Q: How can a nanobody grip a surface that mixes oily methionine, leucine and phenylalanine side chains with polar histidine, glutamine and aspartate? The site belongs to a VOC family protein from Roseivirga.

Target sequence, possibly a single domain: MKRAFAHLSFNGNCRAAMHFYKNCFGGELNMQTLEDMPQRHAFPPKLSQLVVHATLRSEQLILMASDLLDEPLTTGNHMSILLECQKEGEMEAIFDKLKMGGQVTRPIQKTHWGAMIGGLTDQFGNQWMLHHPLRTLTL

Starting nanobody: QVQLVESGGGLVRTGGSLRLSCAASGSIFPTAIWKWYRQAPGLQREWIATILSKKYPGYASSVEGRFTGSRENEETVYLYLNNLEPEDTAVYYCEVYDPFRGESYWGQGTQVTVSS

Predicted structure:
């Protein structure tokens, strides 16, 4: 085992979700849809935008996703993705974009030790926490 | 390294049925895509089925309605061949495509022979 990655499952809206995340986080989005496959004509035309594989990639962030979940999609609050931001302005900008169409579960607030923390559920049902330490850790 | 082993081929009469299986040994990416091909003597390899997931199988028009593919688990897929005709005589191959790496793995094939 070399790395762990987040793989997000969707129920037909992966293309929209990954473009949304690109607008929130930046990076390079690479996406293979059924339309891009040689065998596309063996499937109903309404599935042409089904995402077989997508990756949003930057130096610090890799998100993988697809529409190929075998089970009915369910969402919950038992897990979230934590984003650690280097700058307060970056955290606020990402939070403001990511909350669109979703629900803020923890407004951005300072902790007693000087960090900033916020939490939300996005419009696709995925859970996010954003964190910015106010001092640079000297480790 | 991934290795694929097809099995279940054999000799069957026209109108008969067979179940082919393809089993992976080694580590494959869990969201890998399974495909079936066949190659008759003297012909190019023909794509016949793609299993994007249990929910999204797709078939070539030459076999649609007669052949059914299914994914049993992360390591094994089946291809059910029904209403076989002599034109279905071929070596049948499976492919596993890893979309994360952009790589494919192939088996050695299993012979299907349909007699009149």
């Amino acid at each position: 085992m070399k790395r762990a990655f987040a793989h997000l499952s969707f129920n037909g809206n992966c293309r929209a979700a990954m473009h949304f995340y690109k607008n929130c986080f930046g990076g390079e989005l690479n996406m293979q849809t059924l339309e891009d496959m040689p065998q596309r004509h063996a499937f109903p035309p309404k599935l042409s935008q089904l995402v077989v594989h997508a990756t949003l990639r930057s130096e610090q962030l890799i998100l993988m996703a697809s529409d190929l979940l075998d089970e009915p999609l369910t969402t919950g609050n038992h897990m979230s993705i934590l984003l650690e931001c280097q700058k307060e302005g970056e955290m606020e900008a990402i939070f403001d974009k990511l909350k669109m169409g979703g629900q803020v579960t923890r407004p951005i607030q300072k902790t007693h030790w000087g960090a900033m923390i916020g939490g939300l559920t996005d419009q696709f049902g995925n859970q996010w926490m954003l964190h910015h330490p106010l001092r640079t850790l000297t480790l | 390294q991934v290795q694929l082993v097809e099995s279940g081929g054999g000799l069957v009469r026209t109108g008969g049925s067979l179940r082919l299986s393809c089993a992976a040994s080694g580590s494959i990416f869990p969201t890998a895509i399974w495909k079936w091909y066949r190659q008759a003597p003297g012909l190019q390899r023909e794509w016949i089925a793609t299993i994007l997931s249990k929910k999204y199988p797709g078939y070539a028009s030459s076999v649609e309605g007669r052949f059914t593919g299914s994914r049993e688990n992360e390591e094994t897929v089946y291809l059910y061949l029904n209403n076989l005709e002599p034109e279905d005589t071929a070596v049948y191959y499976c492919e596993v495509y890893d979309p994360f790496r952009g790589e494919s793995y192939w088996g050695q094939g299993t012979q299907v022979t349909v007699s009149s």

A: It has to cover nonpolar surface without stranding polar groups that need hydrogen bonds. Every structure and binding effect here is predicted by computation rather than measured. Numbering runs sequentially along each chain, without an antibody scheme. Each trial alters the current lead, the best design so far.

Q: The first trial changes the binder's CDR2 loop: T to D at position 50, K to N at 55 and P to S at 57. T50 rests on target F43, which P57 grazes, and K55 brushes target L69 and D70. How would binding shift?

A: It would likely weaken greatly, and no reliable pose emerges. Placing a charge against an aromatic ring may be costly, though any of the three substitutions could contribute.

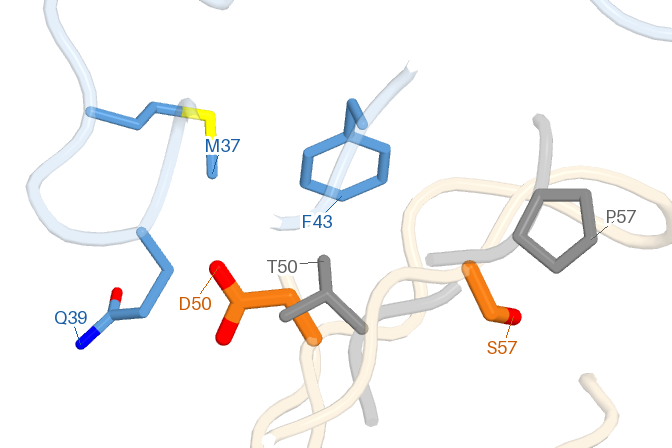
T to D at position 50 and P to S at 57 near M37, Q39 and F43, with old side chains gray, new ones orange and target residues blue. The close-ups each come from a single predicted structure, whose polar contacts are dashed; the text follows the consensus of the predictions, so the two can differ.

Q: Take P to F at position 30 and P to I at 57. P30 has no steady partner, and P57 grazes target F43. Would this variant outcompete the starting design?

A: Yes, plausibly it would, and it becomes the current lead. F30 lies against target H7, while I57 still only grazes F43. Binder I33 gains target M37, and binder F100 loses target H53. The new ring contact is a likely contributor, but it is not tested alone.

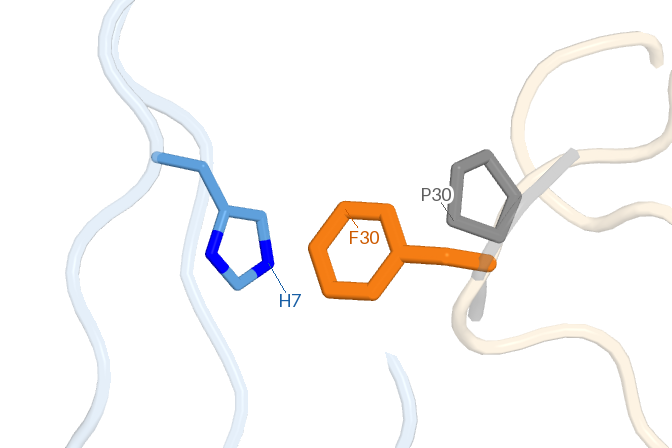
P to F at position 30 near target H7.

Q: Binder F29 sits against target M64, and I57 grazes F43. Is binding gained or reduced with F to M at position 29 and I to Y at 57?

A: Reduced, by prediction. M29 still meets M64, and Y57 brushes target A42 and F43. A flexible chain may fill position 29 less well than a ring, or the tyrosine may be responsible.

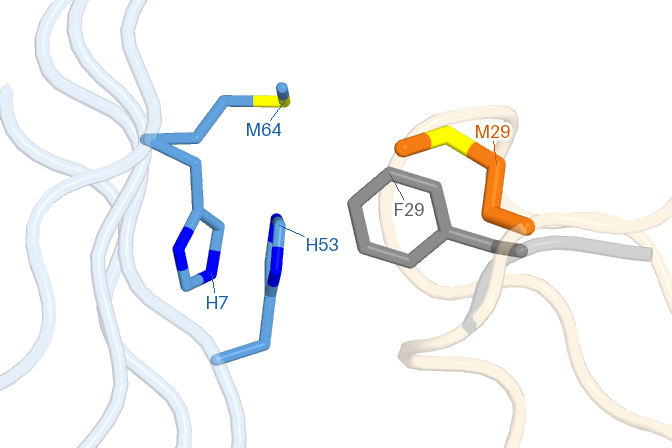
F to M at position 29 near target H7, H53 and M64.

Q: Binder G58 lightly touches target A42 and F43, and Y59 skims A42. How would binding shift with G to L at position 58 and Y to W at 59?

A: It would likely weaken sharply, leaving no dependable pose. Extra bulk may crowd the interface, or the backbone may need glycine's freedom.

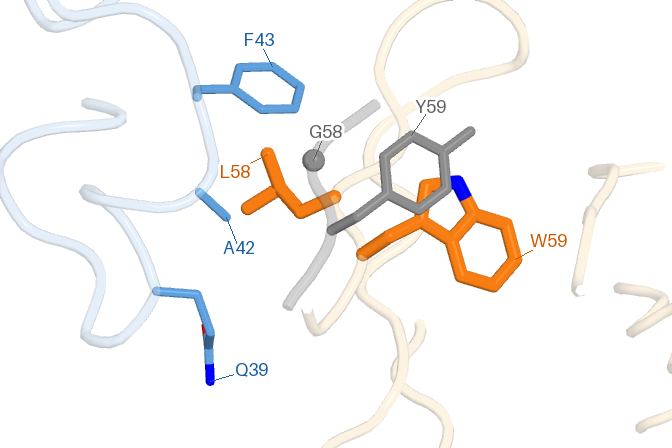
G to L at position 58 and Y to W at 59 near target Q39, A42 and F43.

Q: Consider K to H at position 54 with I to Y at 57. K54 lies against target D70 and hydrogen-bonds to it through the backbone, while I57 grazes F43. Would this outcompete the current lead?

A: No, plausibly it would lose. H54 adds hydrogen bonds to D70, Y57 only skims F43, and binder K35 stops resting on target Q39. The extra bonds may not repay the cost of shedding water, though tyrosine at 57 is again a suspect.

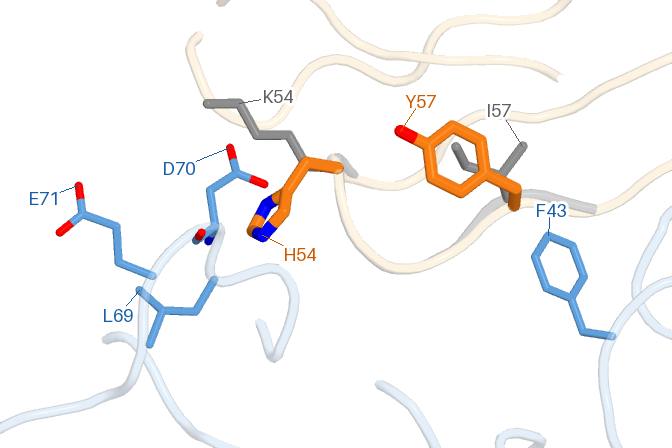
K to H at position 54 and I to Y at 57 near target F43, L69, D70 and E71.

Q: Binder F30 meets target H7, and F100 meets target F5 and M64. Is binding gained or reduced with F to P at position 30 and F to R at 100?

A: Neither; it is predicted to stay about level, so the current lead stands. P30 loses H7, R100 lies along target H53 and M64, and binder Y97 and P99 gain contacts with target Q32 and V52, respectively. Gains in CDR3 may offset the loss in CDR1.

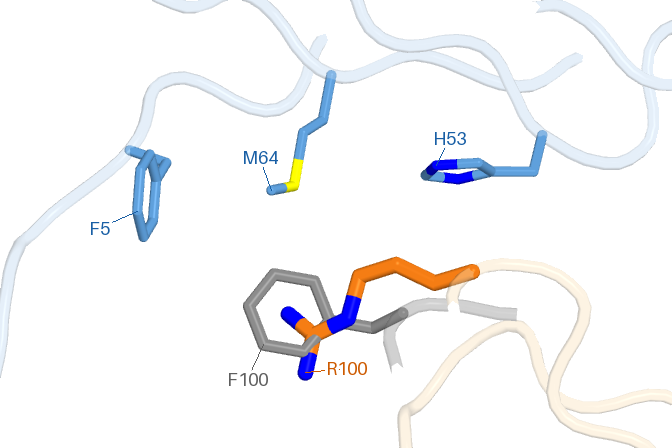
F to R at position 100 near target F5, H53 and M64.

Q: Binder P99 rests on target H53, and E103 has no steady partner. How would binding shift with P to N at position 99 and E to R at 103?

A: It would probably not shift, and neither is kept. N99 retains H53, R103 stays unengaged, and binder L52 picks up target V52. The charge reversal presumably lies too far out to matter.

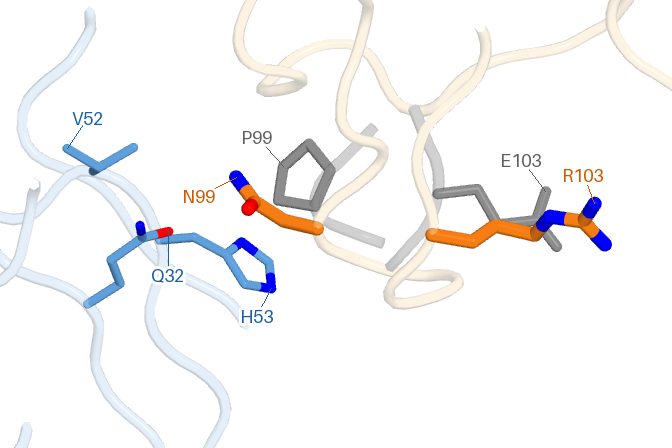
P to N at position 99 and E to R at 103 near target Q32, V52 and H53.

Q: Next come T to V at position 31, K to R at 54 and G to K at 58. T31 brushes target H7 and S66, K54 bonds to D70, and G58 skims A42 and F43. Would this beat the current lead?

A: No, plausibly it would lose by a wide margin. Without a trustworthy pose the cause is unclear, although replacing G58 again accompanies a large loss.

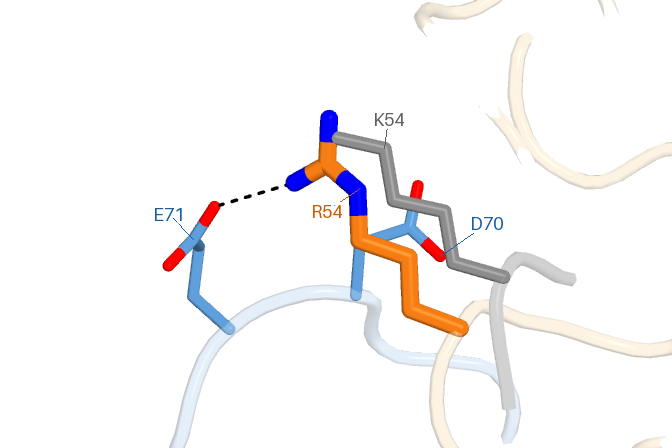
K to R at position 54 near target D70 and E71.

Q: Binder T31 brushes target H7 and S66, and T50 rests on F43. Is binding gained or reduced with T to N at position 31 and T to L at 50?

A: Gained, by prediction, and both enter the current lead. N31 keeps the same light touches, while L50 spans target M37, Q39 and F43. Binder S53 and K55 gain hydrogen bonds to target D70, binder L52 trades target F43 for V52, and binder K35 loses its hold on Q39. Leucine probably suits this largely oily patch better than threonine, but N31 may share the credit.

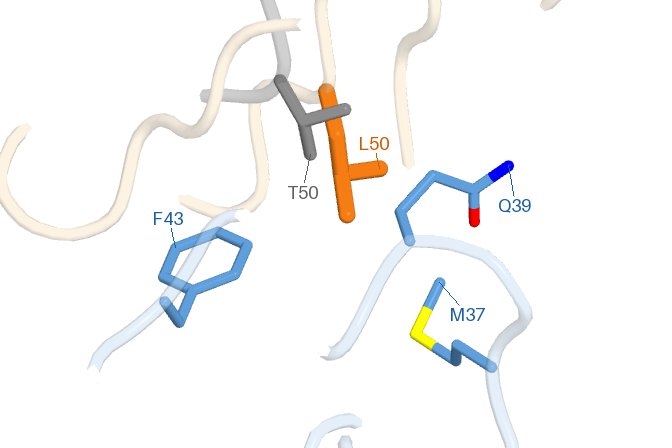
T to L at position 50 near target M37, Q39 and F43.

Q: Binder L50 now covers that patch, K35 brushes target M37 and Q39, and I57 grazes F43. How would binding shift with K to S at position 35, L to T at 50 and I to L at 57?

A: It would likely weaken greatly. T50 reaches only F43, S35 skims Q39, and L57 grazes F43. Target D70 loses its bonds from binder S53 and K55 but gains a salt bridge with binder R71. The result fits a need for nonpolar reach at 50, without isolating it.

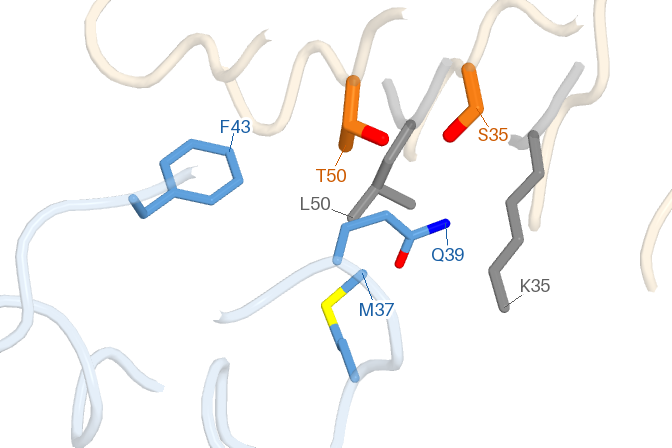
L to T at position 50 and K to S at 35 near target M37, Q39 and F43.

Q: Take F to W at position 30 and I to R at 57, where the old residues meet target H7 and graze F43, respectively. Would this outcompete the current lead?

A: Plausibly not; they look evenly matched, and the current lead stays. W30 and R57 keep the same contacts, suggesting that either ring serves against H7 and that the peripheral position 57 can accept a charge.

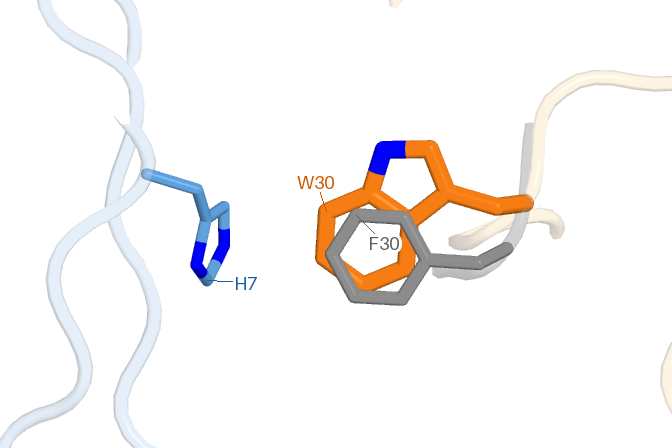
F to W at position 30 near target H7.

Q: Binder L52 sits against target V52 and L68, and Y59 skims A42. Is binding gained or reduced with L to V at position 52 and Y to R at 59?

A: Reduced, in the prediction. The new valine keeps target V52 but misses L68, R59 skims A42, and binder F29 gains target H53. A shorter side chain may fill the space less snugly, though the arginine could also matter.

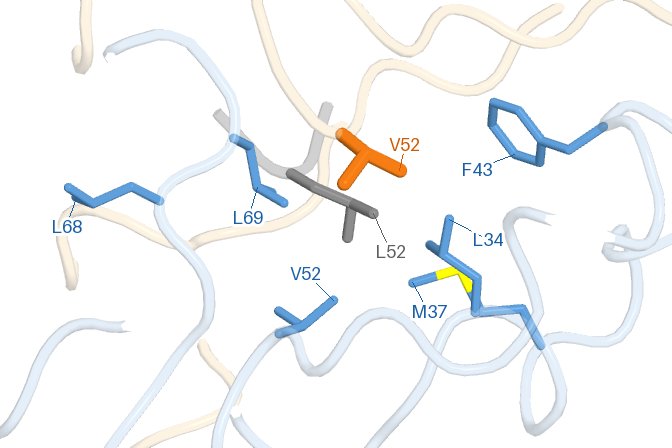
L to V at position 52 near target M37, F43, V52 and L68.

Q: Binder S27 has no steady partner, and K54 bonds to target D70. How would binding shift with S to G at position 27 and K to G at 54?

A: It would likely weaken severely, with no reliable pose. Glycine can still make a backbone hydrogen bond, so lost side-chain packing or looser loops are plausible causes.

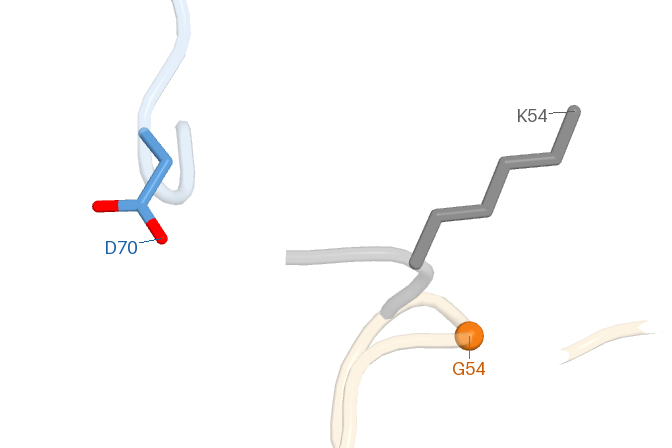
K to G at position 54 near target D70.

Q: Consider N to L at position 31, S to Y at 53 and I to P at 57. N31 brushes target H7 and S66, S53 hydrogen-bonds to D70, and I57 grazes F43. Would this outcompete the current lead?

A: No, plausibly it would lose heavily, and its placement is uncertain. Tyrosine may be too large for serine's spot, or leucine may suit its polar neighbors poorly. Proline at 57 is compatible with a pose in the starting design.

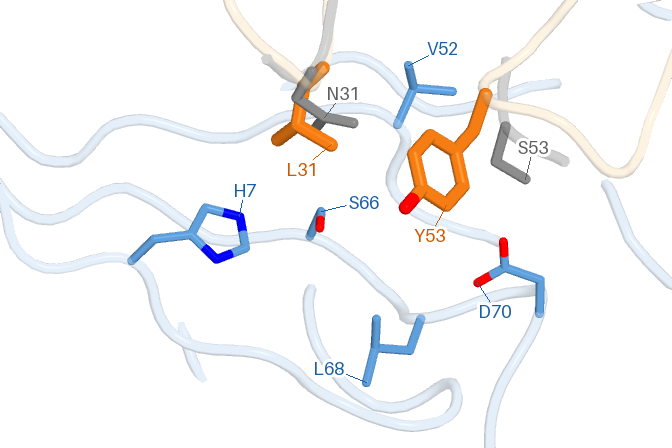
S to Y at position 53 and N to L at 31 near target H7, S66, L68 and D70.

Q: Binder L52 meets target V52 and L68, and F100 meets F5 and M64. Is binding gained or reduced with L to V at position 52 and F to G at 100?

A: Reduced, as computed. Valine keeps both partners here, but G100 has no steady contact. Binder S53 and K55 lose their bonds to target D70, while S53 settles against L68 and binder K35 against target Q39. Uncovering M64 may hurt, as may the smaller residue at 52.

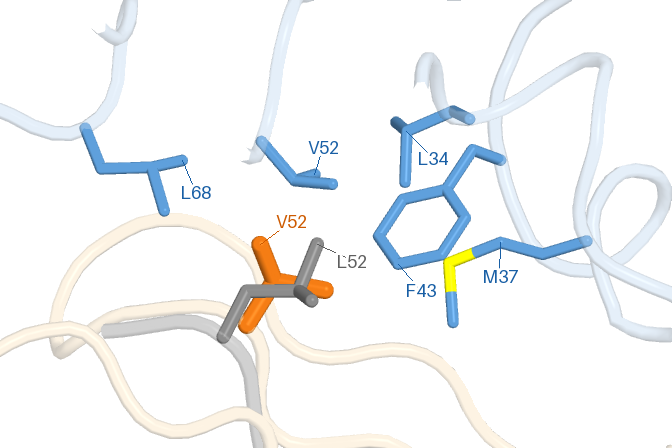
L to V at position 52 near target L34, M37, F43, V52 and L68.

Q: Binder F29 and F100 both rest on target M64, F100 also meets F5, and G102 has no steady partner. How would binding shift with F to W at position 29, F to R at 100 and G to K at 102?

A: It would probably strengthen, and all three are kept. W29 holds M64, R100 lies along target H53 and M64, and K102 brushes target Q32. Binder N31, K35 and L52 gain target L68, Q39 and F43, respectively, while L52 leaves target V52 and L68 and binder S53 loses its D70 bond. The broader ring and arginine's long stem may cover the M64 area better, but no substitution can be singled out.

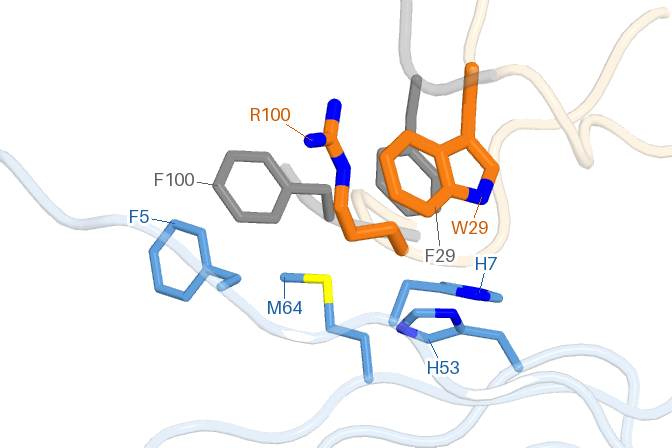
F to R at position 100 and F to W at 29 near target F5, H7, H53 and M64.

Q: Which design comes out best overall?

A: That variant, which is predicted to bind far better than the start. It carries forward W29, F30, N31, L50, I57, R100 and K102.

Its sequence: QVQLVESGGGLVRTGGSLRLSCAASGSIWFNAIWKWYRQAPGLQREWIALILSKKYIGYASSVEGRFTGSRENEETVYLYLNNLEPEDTAVYYCEVYDPRRKESYWGQGTQVTVSS

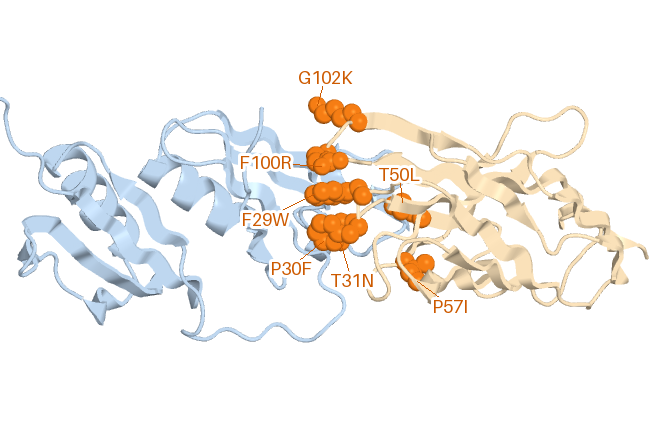
The final complex, with the target pale blue, the binder pale orange and side chains that differ from the start as orange spheres.

Q: What does this target want from a binder?

A: The predictions favor broad nonpolar coverage supported by a few hydrogen bonds. In CDR1, that means aromatic rings at 29 and 30 against target M64 and H7, with I33 on target V52. In CDR2, leucines at 50 and 52 cover target M37 and F43, and Y56 meets target L47 and L50. Framework W47 rests on target Q39 and A42. Position 100 suits a large side chain, phenylalanine or arginine, that reaches M64.

The modelled hydrogen bonds join binder N31 to target S66, the binder's K54 backbone to target D70, and binder Y97 and the P99 backbone to target Q32.

The predictions disfavor designs with short polar or acidic residues at 50, valine at 52, tyrosine at 53 or 57, glycine at 100, or replacements for K54 or G58. Because the substitutions come in groups, each of these preferences remains an inference.